Binder design against a ribonuclease P protein

The target is the ribonuclease P protein component from Acidobacteriota.

Target sequence: MSGQALPAAERIRRRSDFERVYGKGARARGRFMTLVVLPNGGKVSRLGIAATRKLGSAVERNRAKRLAREVFRRQKVTTSLDVVLIPRREMLDASFPSVEADYRAALERGGRHQPAPPPIGGDGHRRPGRAQGI

Starting minibinder sequence: QESEEEIKEEYEMAFLMMKAAISQLEENNGGKFEKELKELKRMFEEFKENPSDDLEEAAMEYIDEVYDLQ

Backbone model:
Amino acid sequence: MSGQALPAAERIRRRSDFERVYGKGARARGRFMTLVVLPNGGKVSRLGIAATRKLGSAVERNRAKRLAREVFRRQKVTTSLDVVLIPRREMLDASFPSVEADYRAALERGGRHQPAPPPIGGDGHRRPGRAQGI
Amino acid sequence: QESEEEIKEEYEMAFLMMKAAISQLEENNGGKFEKELKELKRMFEEFKENPSDDLEEAAMEYIDEVYDLQ
Repeated sequence: MSGQALPAAERIRRRSDFERVYGKGARARGRFMTLVVLPNGGKVSRLGIAATRKLGSAVERNRAKRLAREVFRRQKVTTSLDVVLIPRREMLDASFPSVEADYRAALERGGRHQPAPPPIGGDGHRRPGRAQGI
Repeated sequence: QESEEEIKEEYEMAFLMMKAAISQLEENNGGKFEKELKELKRMFEEFKENPSDDLEEAAMEYIDEVYDLQ
């Protein structure tokens, strides 16, 4: 079990980035988590974890965060996404393969095939690049 | 073991996230689900005035439910 911490570049750390992804991203509700995903236009995907206090003690919340980081690391996608993961209490009692399958299914629904409902339709070749996380 | 400041910061993050989600739901609603949006706003205002873990979880769960209606 060589759980690696995510590099800083792969973490959503700013409140404004959490707010933007949570508000504008596509939601996918799973058995063990809710994912909110938003393409970021950058070079790497990023993960933010919003564990509520009802999840449990600090130890239990940190365990949920470790699980979230591991599934994120294993399920790399070609589109660079900002992913906000909200663990459900049931995640703590689930097997890792079940959590991984749930993450993959939710990510597929919310992210790499279908971003959030498109804005007003002009979705072609509008901008090359990065979404702005200022 | 959590400090009072850490708890406050977590509630502030939850507040910002709820506000963002409610704003998006309003923009996308098109006049549908008005009762649900009104209830979300009531829960949000209650959380804003009296933050608690139970209110945070209830509001965030209901946000997901309203998104499912869309």

All structures and binding effects here are computed predictions, not measurements.

Trial 1 is Asp64Val. Binder Asp64, in helix 3, forms a salt bridge with target Arg27 and lies against Arg29. The prediction is that this replacement greatly weakens binding, so the starting sequence remains the working design. No reliable pose emerges, possibly because valine offers the two arginines no opposite charge.

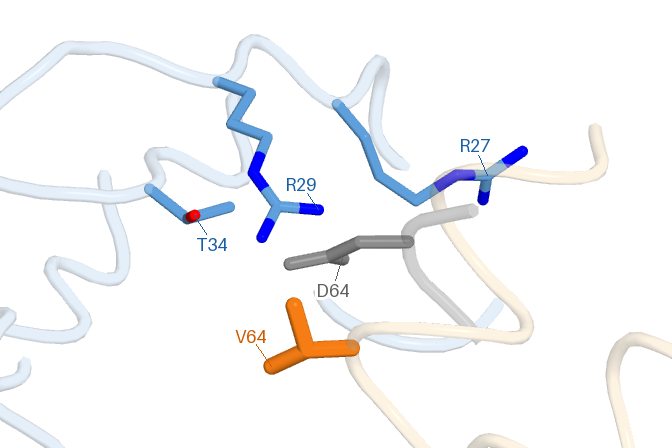
Asp64Val, with the old side chain in gray, the new one in orange, and target Arg27, Arg29 and Thr34 in blue. Each close-up shows one of several predicted models, with close polar atoms joined by dashes; the text counts only contacts that most of the models share.

Trial 2 is Glu12Trp/Asp53Glu/Tyr67Ser. Binder Glu12 and Asp53 form salt bridges with target Arg15 and Arg53 respectively, and Tyr67 hydrogen-bonds to target Arg27. Our calculations indicate that the set strongly disfavors complex formation, and it is dropped. The binder cannot be placed with confidence, and no single replacement can be blamed.

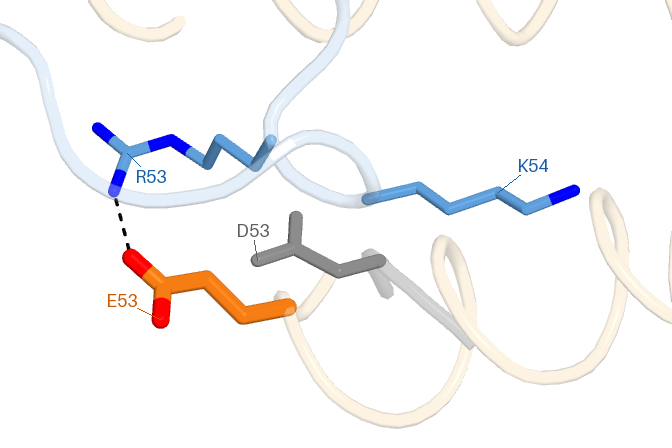
Asp53Glu with target Arg53 and Lys54.

Trial 3 is Glu57Gln, at a helix 3 residue resting against target Lys54. Following this replacement, the complex shows improved predicted binding, and Gln57 enters the working design. Glutamine keeps that contact and adds a hydrogen bond to target Thr52, while binder Met60 gains contact with target Thr52 and Ile86. The amide, which can both donate and accept hydrogen bonds, may suit the threonine hydroxyl better.

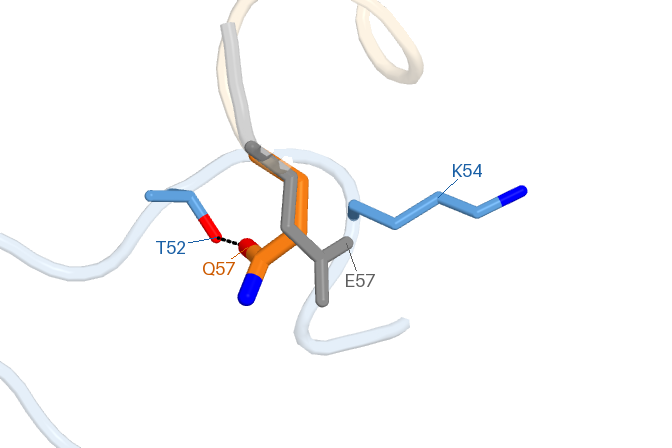
Glu57Gln with target Thr52 and Lys54.

Trial 4 is Met13Phe/Ala20His/Tyr67Asp. In helix 1, Met13 touches target Arg15 and Phe18, and Ala20 touches target Glu19; in helix 3, Tyr67 bonds to target Arg27. We expect the set to weaken binding greatly and do not keep it. Phe13 meets target Phe18, Ile49 and Ala50, His20 meets target Tyr22, and Asp67 has no lasting partner. The binder shifts and loses contacts at Ile7, Met17 and Ala21, perhaps to accommodate the bulkier rings, though the effects cannot be separated.

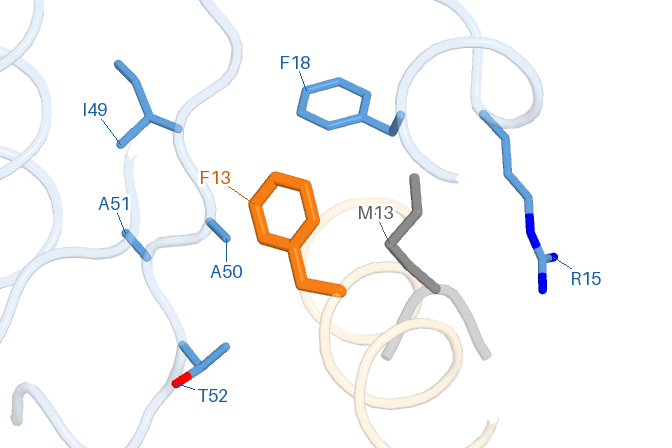
Met13Phe with target residues including Arg15, Phe18, Ile49 and Ala50.

Trial 5 is Glu10Asp, shortening a helix 1 acid that lies against target Arg53 in a salt bridge. Our calculations indicate that it favors complex formation, and Asp10 joins the working design. The Arg53 interactions persist, while binder Met60 loses target Ile86. These contacts do not explain the gain, though a shorter side chain may cost less to hold still.

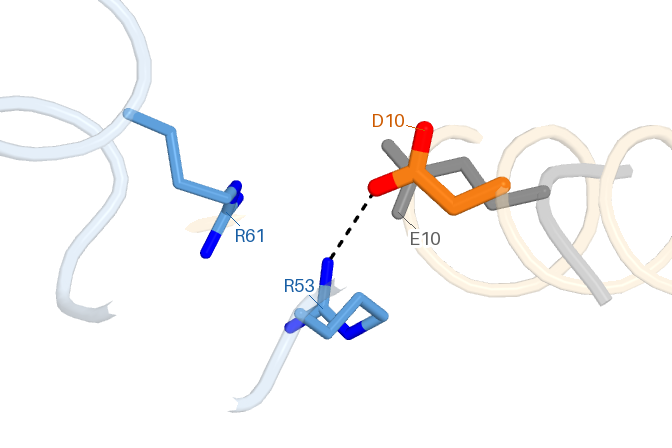
Glu10Asp with target Arg53 and Arg61.

Trial 6 is Gln24Asn, at a helix 1 residue touching target Gly23. Following the replacement, the modeled complex shows impaired binding, so Gln24 stays. Asparagine hydrogen-bonds to the Gly23 backbone, and binder Met17 gains target Phe18. The reason for the decline is unclear, but glutamine's longer reach may matter more than the new bond.

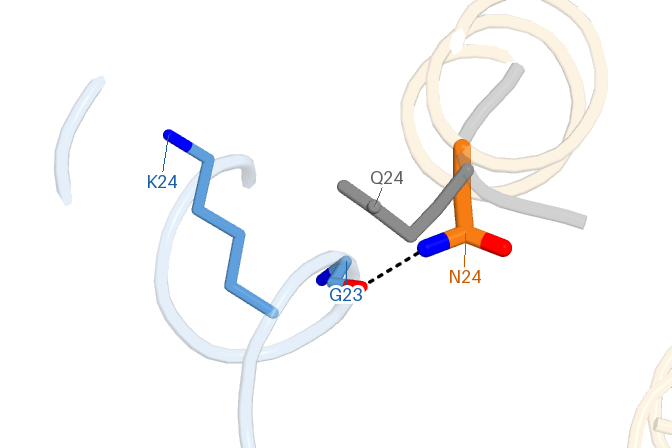
Gln24Asn with target Gly23 and Lys24.

Trial 7 is Met17Arg/Gln24Asn/Gln57Asp. Binder Met17 sits against target Tyr22 and Ala50, Gln24 against target Gly23, and Gln57 against target Thr52 and Lys54. The prediction is much weaker binding, and the set is dropped. Arg17 keeps methionine's partners and Asn24 bonds to the target backbone, but Asp57 loses Thr52. Binder Ala21 and Met60 also leave target Tyr22, so several changes may contribute.

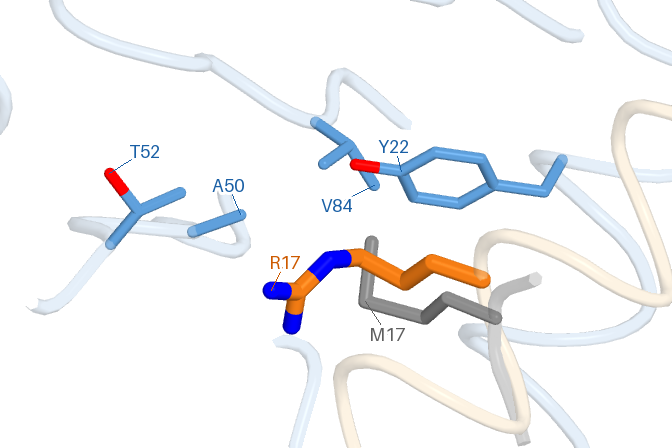
Met17Arg with target Tyr22, Ala50, Thr52 and Val84.

Trial 8 is Gln57Glu, restoring the starting residue where glutamine hydrogen-bonds to target Thr52 and touches Lys54. Our calculations indicate that this strongly disfavors the complex, so Gln57 stays. Glu57 keeps Lys54 and forms a salt bridge with target Arg89, and binder Glu61 forms one with target Arg29. These apparently do not make up for losing Thr52.

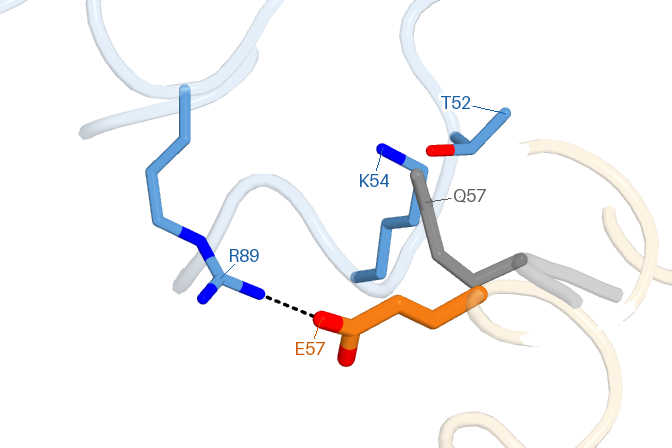
Gln57Glu with target Thr52, Lys54 and Arg89.

Trial 9 is Ala20Gly/Gln24Asn/Gln57Asp. Binder Ala20 touches target Glu19, Gln24 touches target Gly23, and Gln57 engages target Thr52 and Lys54. Following these replacements, predicted binding is greatly impaired, and none is kept. Gly20 only grazes the target, Asn24 bonds to the Gly23 backbone, and Asp57 trades Thr52 for a salt bridge with Lys54. Lost hydrogen bonds from binder Glu56 to the target Arg53 backbone and from binder Tyr67 to target Arg27 may add to the cost.

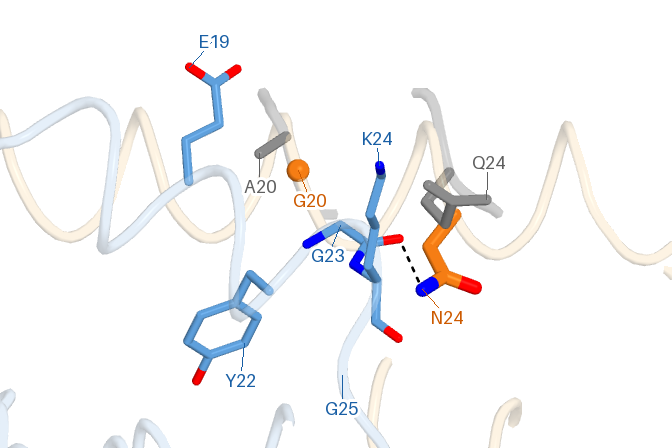
Gln24Asn and Ala20Gly with target Glu19, Tyr22, Gly23, Lys24 and Gly25.

Trial 10 is Met17Arg alone, at the helix 1 position facing target Tyr22 and Ala50. We expect it to weaken binding greatly, and Met17 stays. Arginine reaches both residues, but binder Ala21 and Met60 again lose Tyr22. This largely nonpolar patch probably accommodates a charged group poorly.

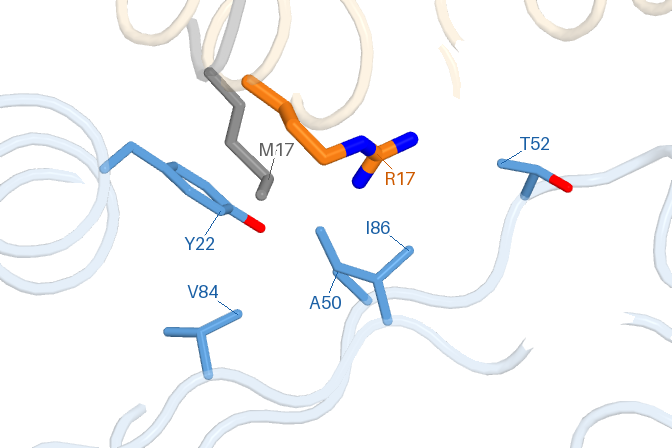
Met17Arg with target Tyr22, Ala50, Thr52, Val84 and Ile86.

Trial 11 is Gln57Asp alone, changing the binder's partner for target Thr52 and Lys54. Our calculations indicate that it strongly disfavors complex formation, so the working design is unchanged. Aspartate touches only Lys54, and binder Tyr67 loses its hydrogen bond to target Arg27. As with glutamate, giving up Thr52 seems costly when the rest of the sequence stays the same.

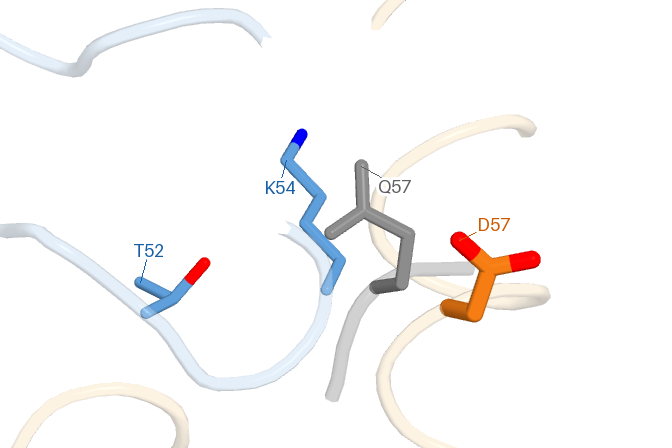
Gln57Asp with target Thr52 and Lys54.

Trial 12 is Leu16Ile/Ala20Gly/Gln57Asp. Binder Leu16 rests on target Arg15, Ala20 on target Glu19, and Gln57 on target Thr52 and Lys54. Following these replacements, the complex shows improved predicted binding, and all three enter the working design. Ile16 spans Arg15 and Glu19, Gly20 makes only glancing contact, and Asp57 again touches only Lys54. Binder Lys19 gains a salt bridge with target Glu19, while binder Met17 and Gln24 reach target Phe18 and Lys24 respectively. Since Asp57 alone is unfavorable, Ile16 and Gly20 together appear to outweigh it, perhaps by seating helix 1 better; neither is tested alone.

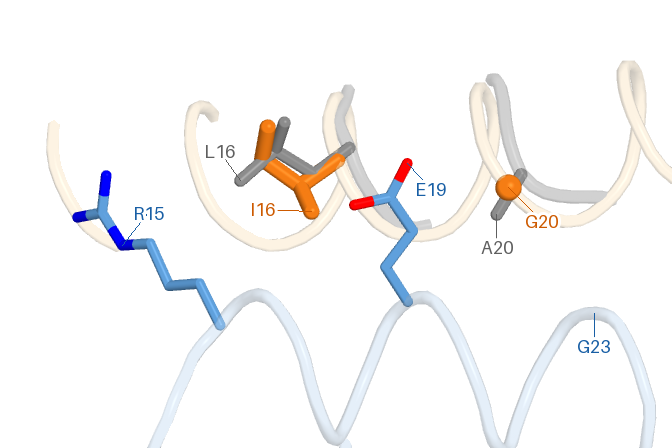
Leu16Ile and Ala20Gly with target Arg15, Glu19 and Gly23.

Trial 13 is Glu12Ala/Met17Arg/Tyr67Phe. Binder Glu12 pairs with target Arg15, and Met17 touches target Phe18, Tyr22 and Ala50. Binder Tyr67 lies against target Arg27 and now hydrogen-bonds to the target Gly23 backbone. The prediction is much weaker binding, and the set is dropped. Ala12 scarcely reaches Arg15, Arg17 contacts target Tyr22 and Ile86, and Phe67 keeps only Arg27. The binder moves, and its Glu2 loses salt bridges to target Arg53 and Arg61, so the cost may be spread across the interface.

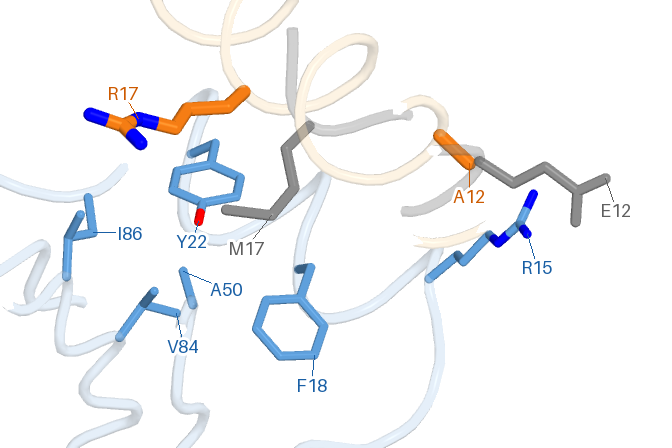
Met17Arg and Glu12Ala with target Arg15, Phe18, Tyr22, Ala50, Val84 and Ile86.

Trial 14 is Ala21Gly/Asp54Glu/Glu61Phe. Binder Ala21 touches target Tyr22, while binder Asp54 and Glu61 form salt bridges with target Lys54 and Arg29 respectively. Our calculations indicate that the set strongly disfavors the complex, and it is not kept. Gly21 and Phe61 only brush the target, and Glu54 touches Lys54 without a salt bridge. Binder Asp64 also loses its bridge to Arg29. Reduced charge pairing is a plausible cause, but no replacement is isolated.

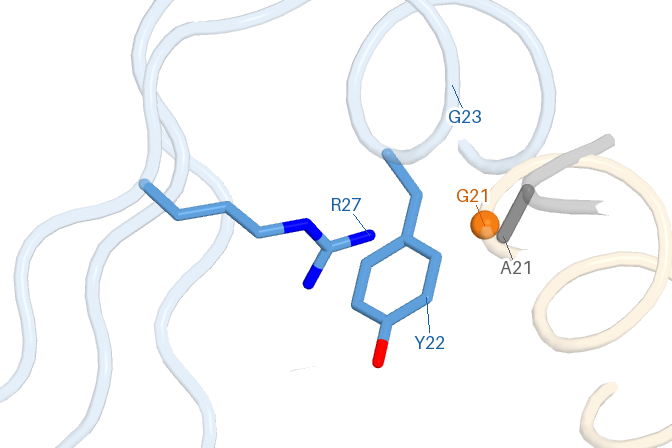
Ala21Gly with target Tyr22, Gly23 and Arg27.

Trial 15 is Tyr67Phe alone, removing the hydroxyl that bonds to the target Gly23 backbone from the ring beside target Arg27. Following this replacement, modeled binding is greatly impaired, so Tyr67 stays. The ring still meets Arg27, but the pose changes and binder Asp10 loses its salt bridge with target Arg53. The hydroxyl probably helps hold the whole binder in register.

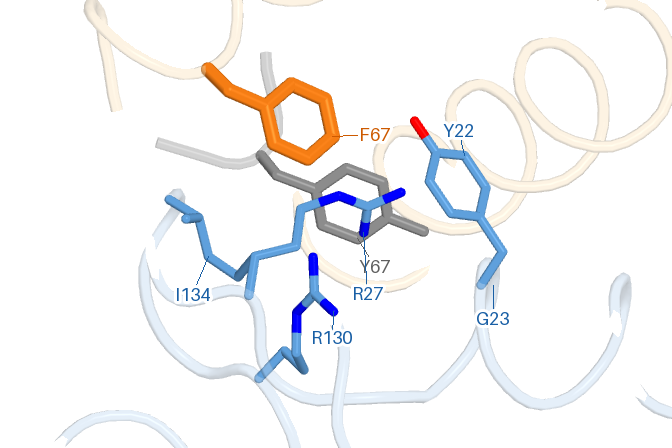
Tyr67Phe with target residues including Tyr22, Gly23 and Arg27.

Trial 16 is Met17Arg in the current working design, where methionine touches target Phe18, Tyr22 and Ala50. We expect it to weaken binding, and Met17 stays. In a shifted pose, arginine contacts target Tyr22 and Ile86 and comes close to target Arg27. Repulsion between like charges may compound a poor match to the nonpolar patch.

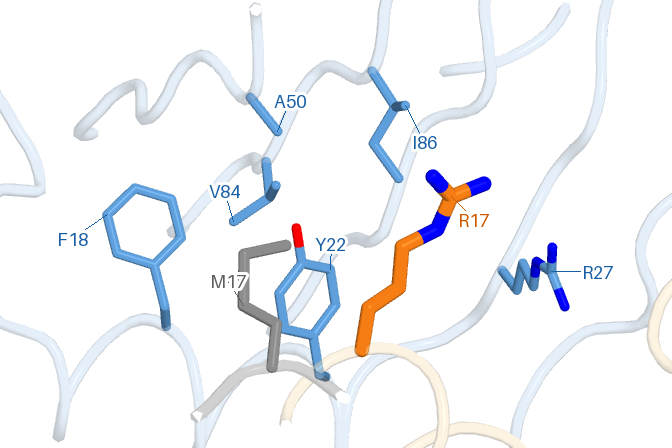
Met17Arg with target Phe18, Tyr22, Arg27, Ala50, Val84 and Ile86.

Trial 17 is Asp10Asn, exchanging the acid paired with target Arg53 for an amide of similar size. Our calculations indicate that it strongly disfavors complex formation, so Asp10 stays. No dependable pose is found. Since both glutamate and aspartate support the salt bridge, negative charge is probably what matters here.

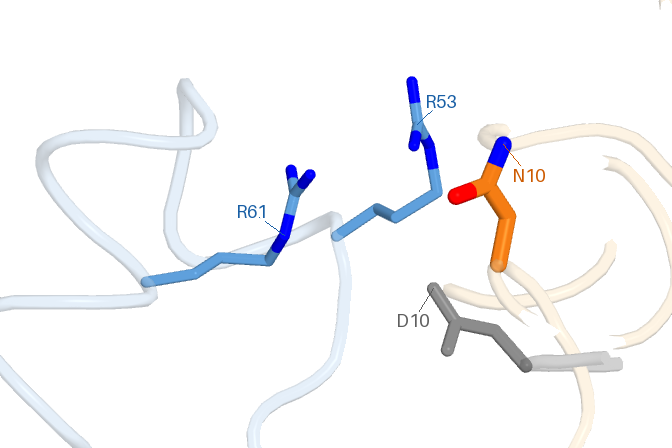
Asp10Asn with target Arg53 and Arg61.

The best design overall comes from trial 12 and differs from the start by Glu10Asp/Leu16Ile/Ala20Gly/Glu57Asp. It is predicted to bind far better than the starting minibinder, with a confidently modeled interface.

Final sequence: QESEEEIKEDYEMAFIMMKGAISQLEENNGGKFEKELKELKRMFEEFKENPSDDLEDAAMEYIDEVYDLQ

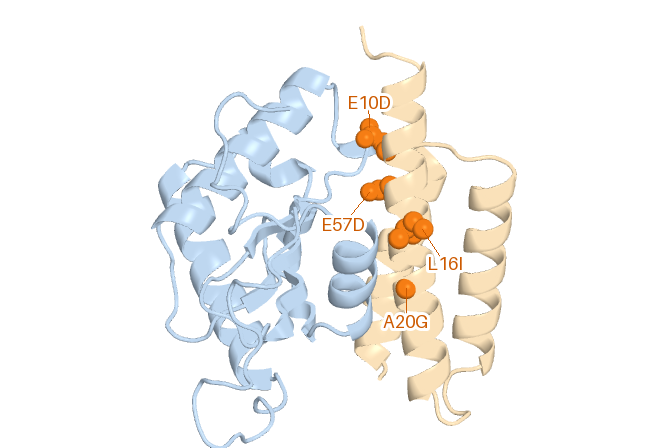
The whole final complex, with the target in pale blue, the binder in pale orange, and side chains that differ from the start as orange spheres.

The predictions favor a binder that meets this target's arginines and lysines with acids, around a nonpolar center. Binder position 10 needs a negative charge facing target Arg53, preferably aspartate, supported by binder Glu2 and Asp53. Binder Asp64 pairs with target Arg27 and Arg29. Binder Glu12, Asp54 and Glu61 add salt bridges to target Arg15, Lys54 and Arg29 respectively, although their individual value is untested.

At the center, the favored design covers target Phe18, Tyr22, Ala50 and Ile86 with binder Met13, Met17, Ala21, Met60 and Ile63. Nearby on the binder, the predictions favor tyrosine with its hydroxyl at 67, glutamine over asparagine at 24, and Ile16 together with Gly20. At 57, glutamine beats either acid in single replacements, and aspartate succeeds only alongside that pair. The predictions argue against arginine at 17, against removing the charge at 10 or 64, and against taking a new hydrogen bond or salt bridge as a gain without checking what is lost elsewhere.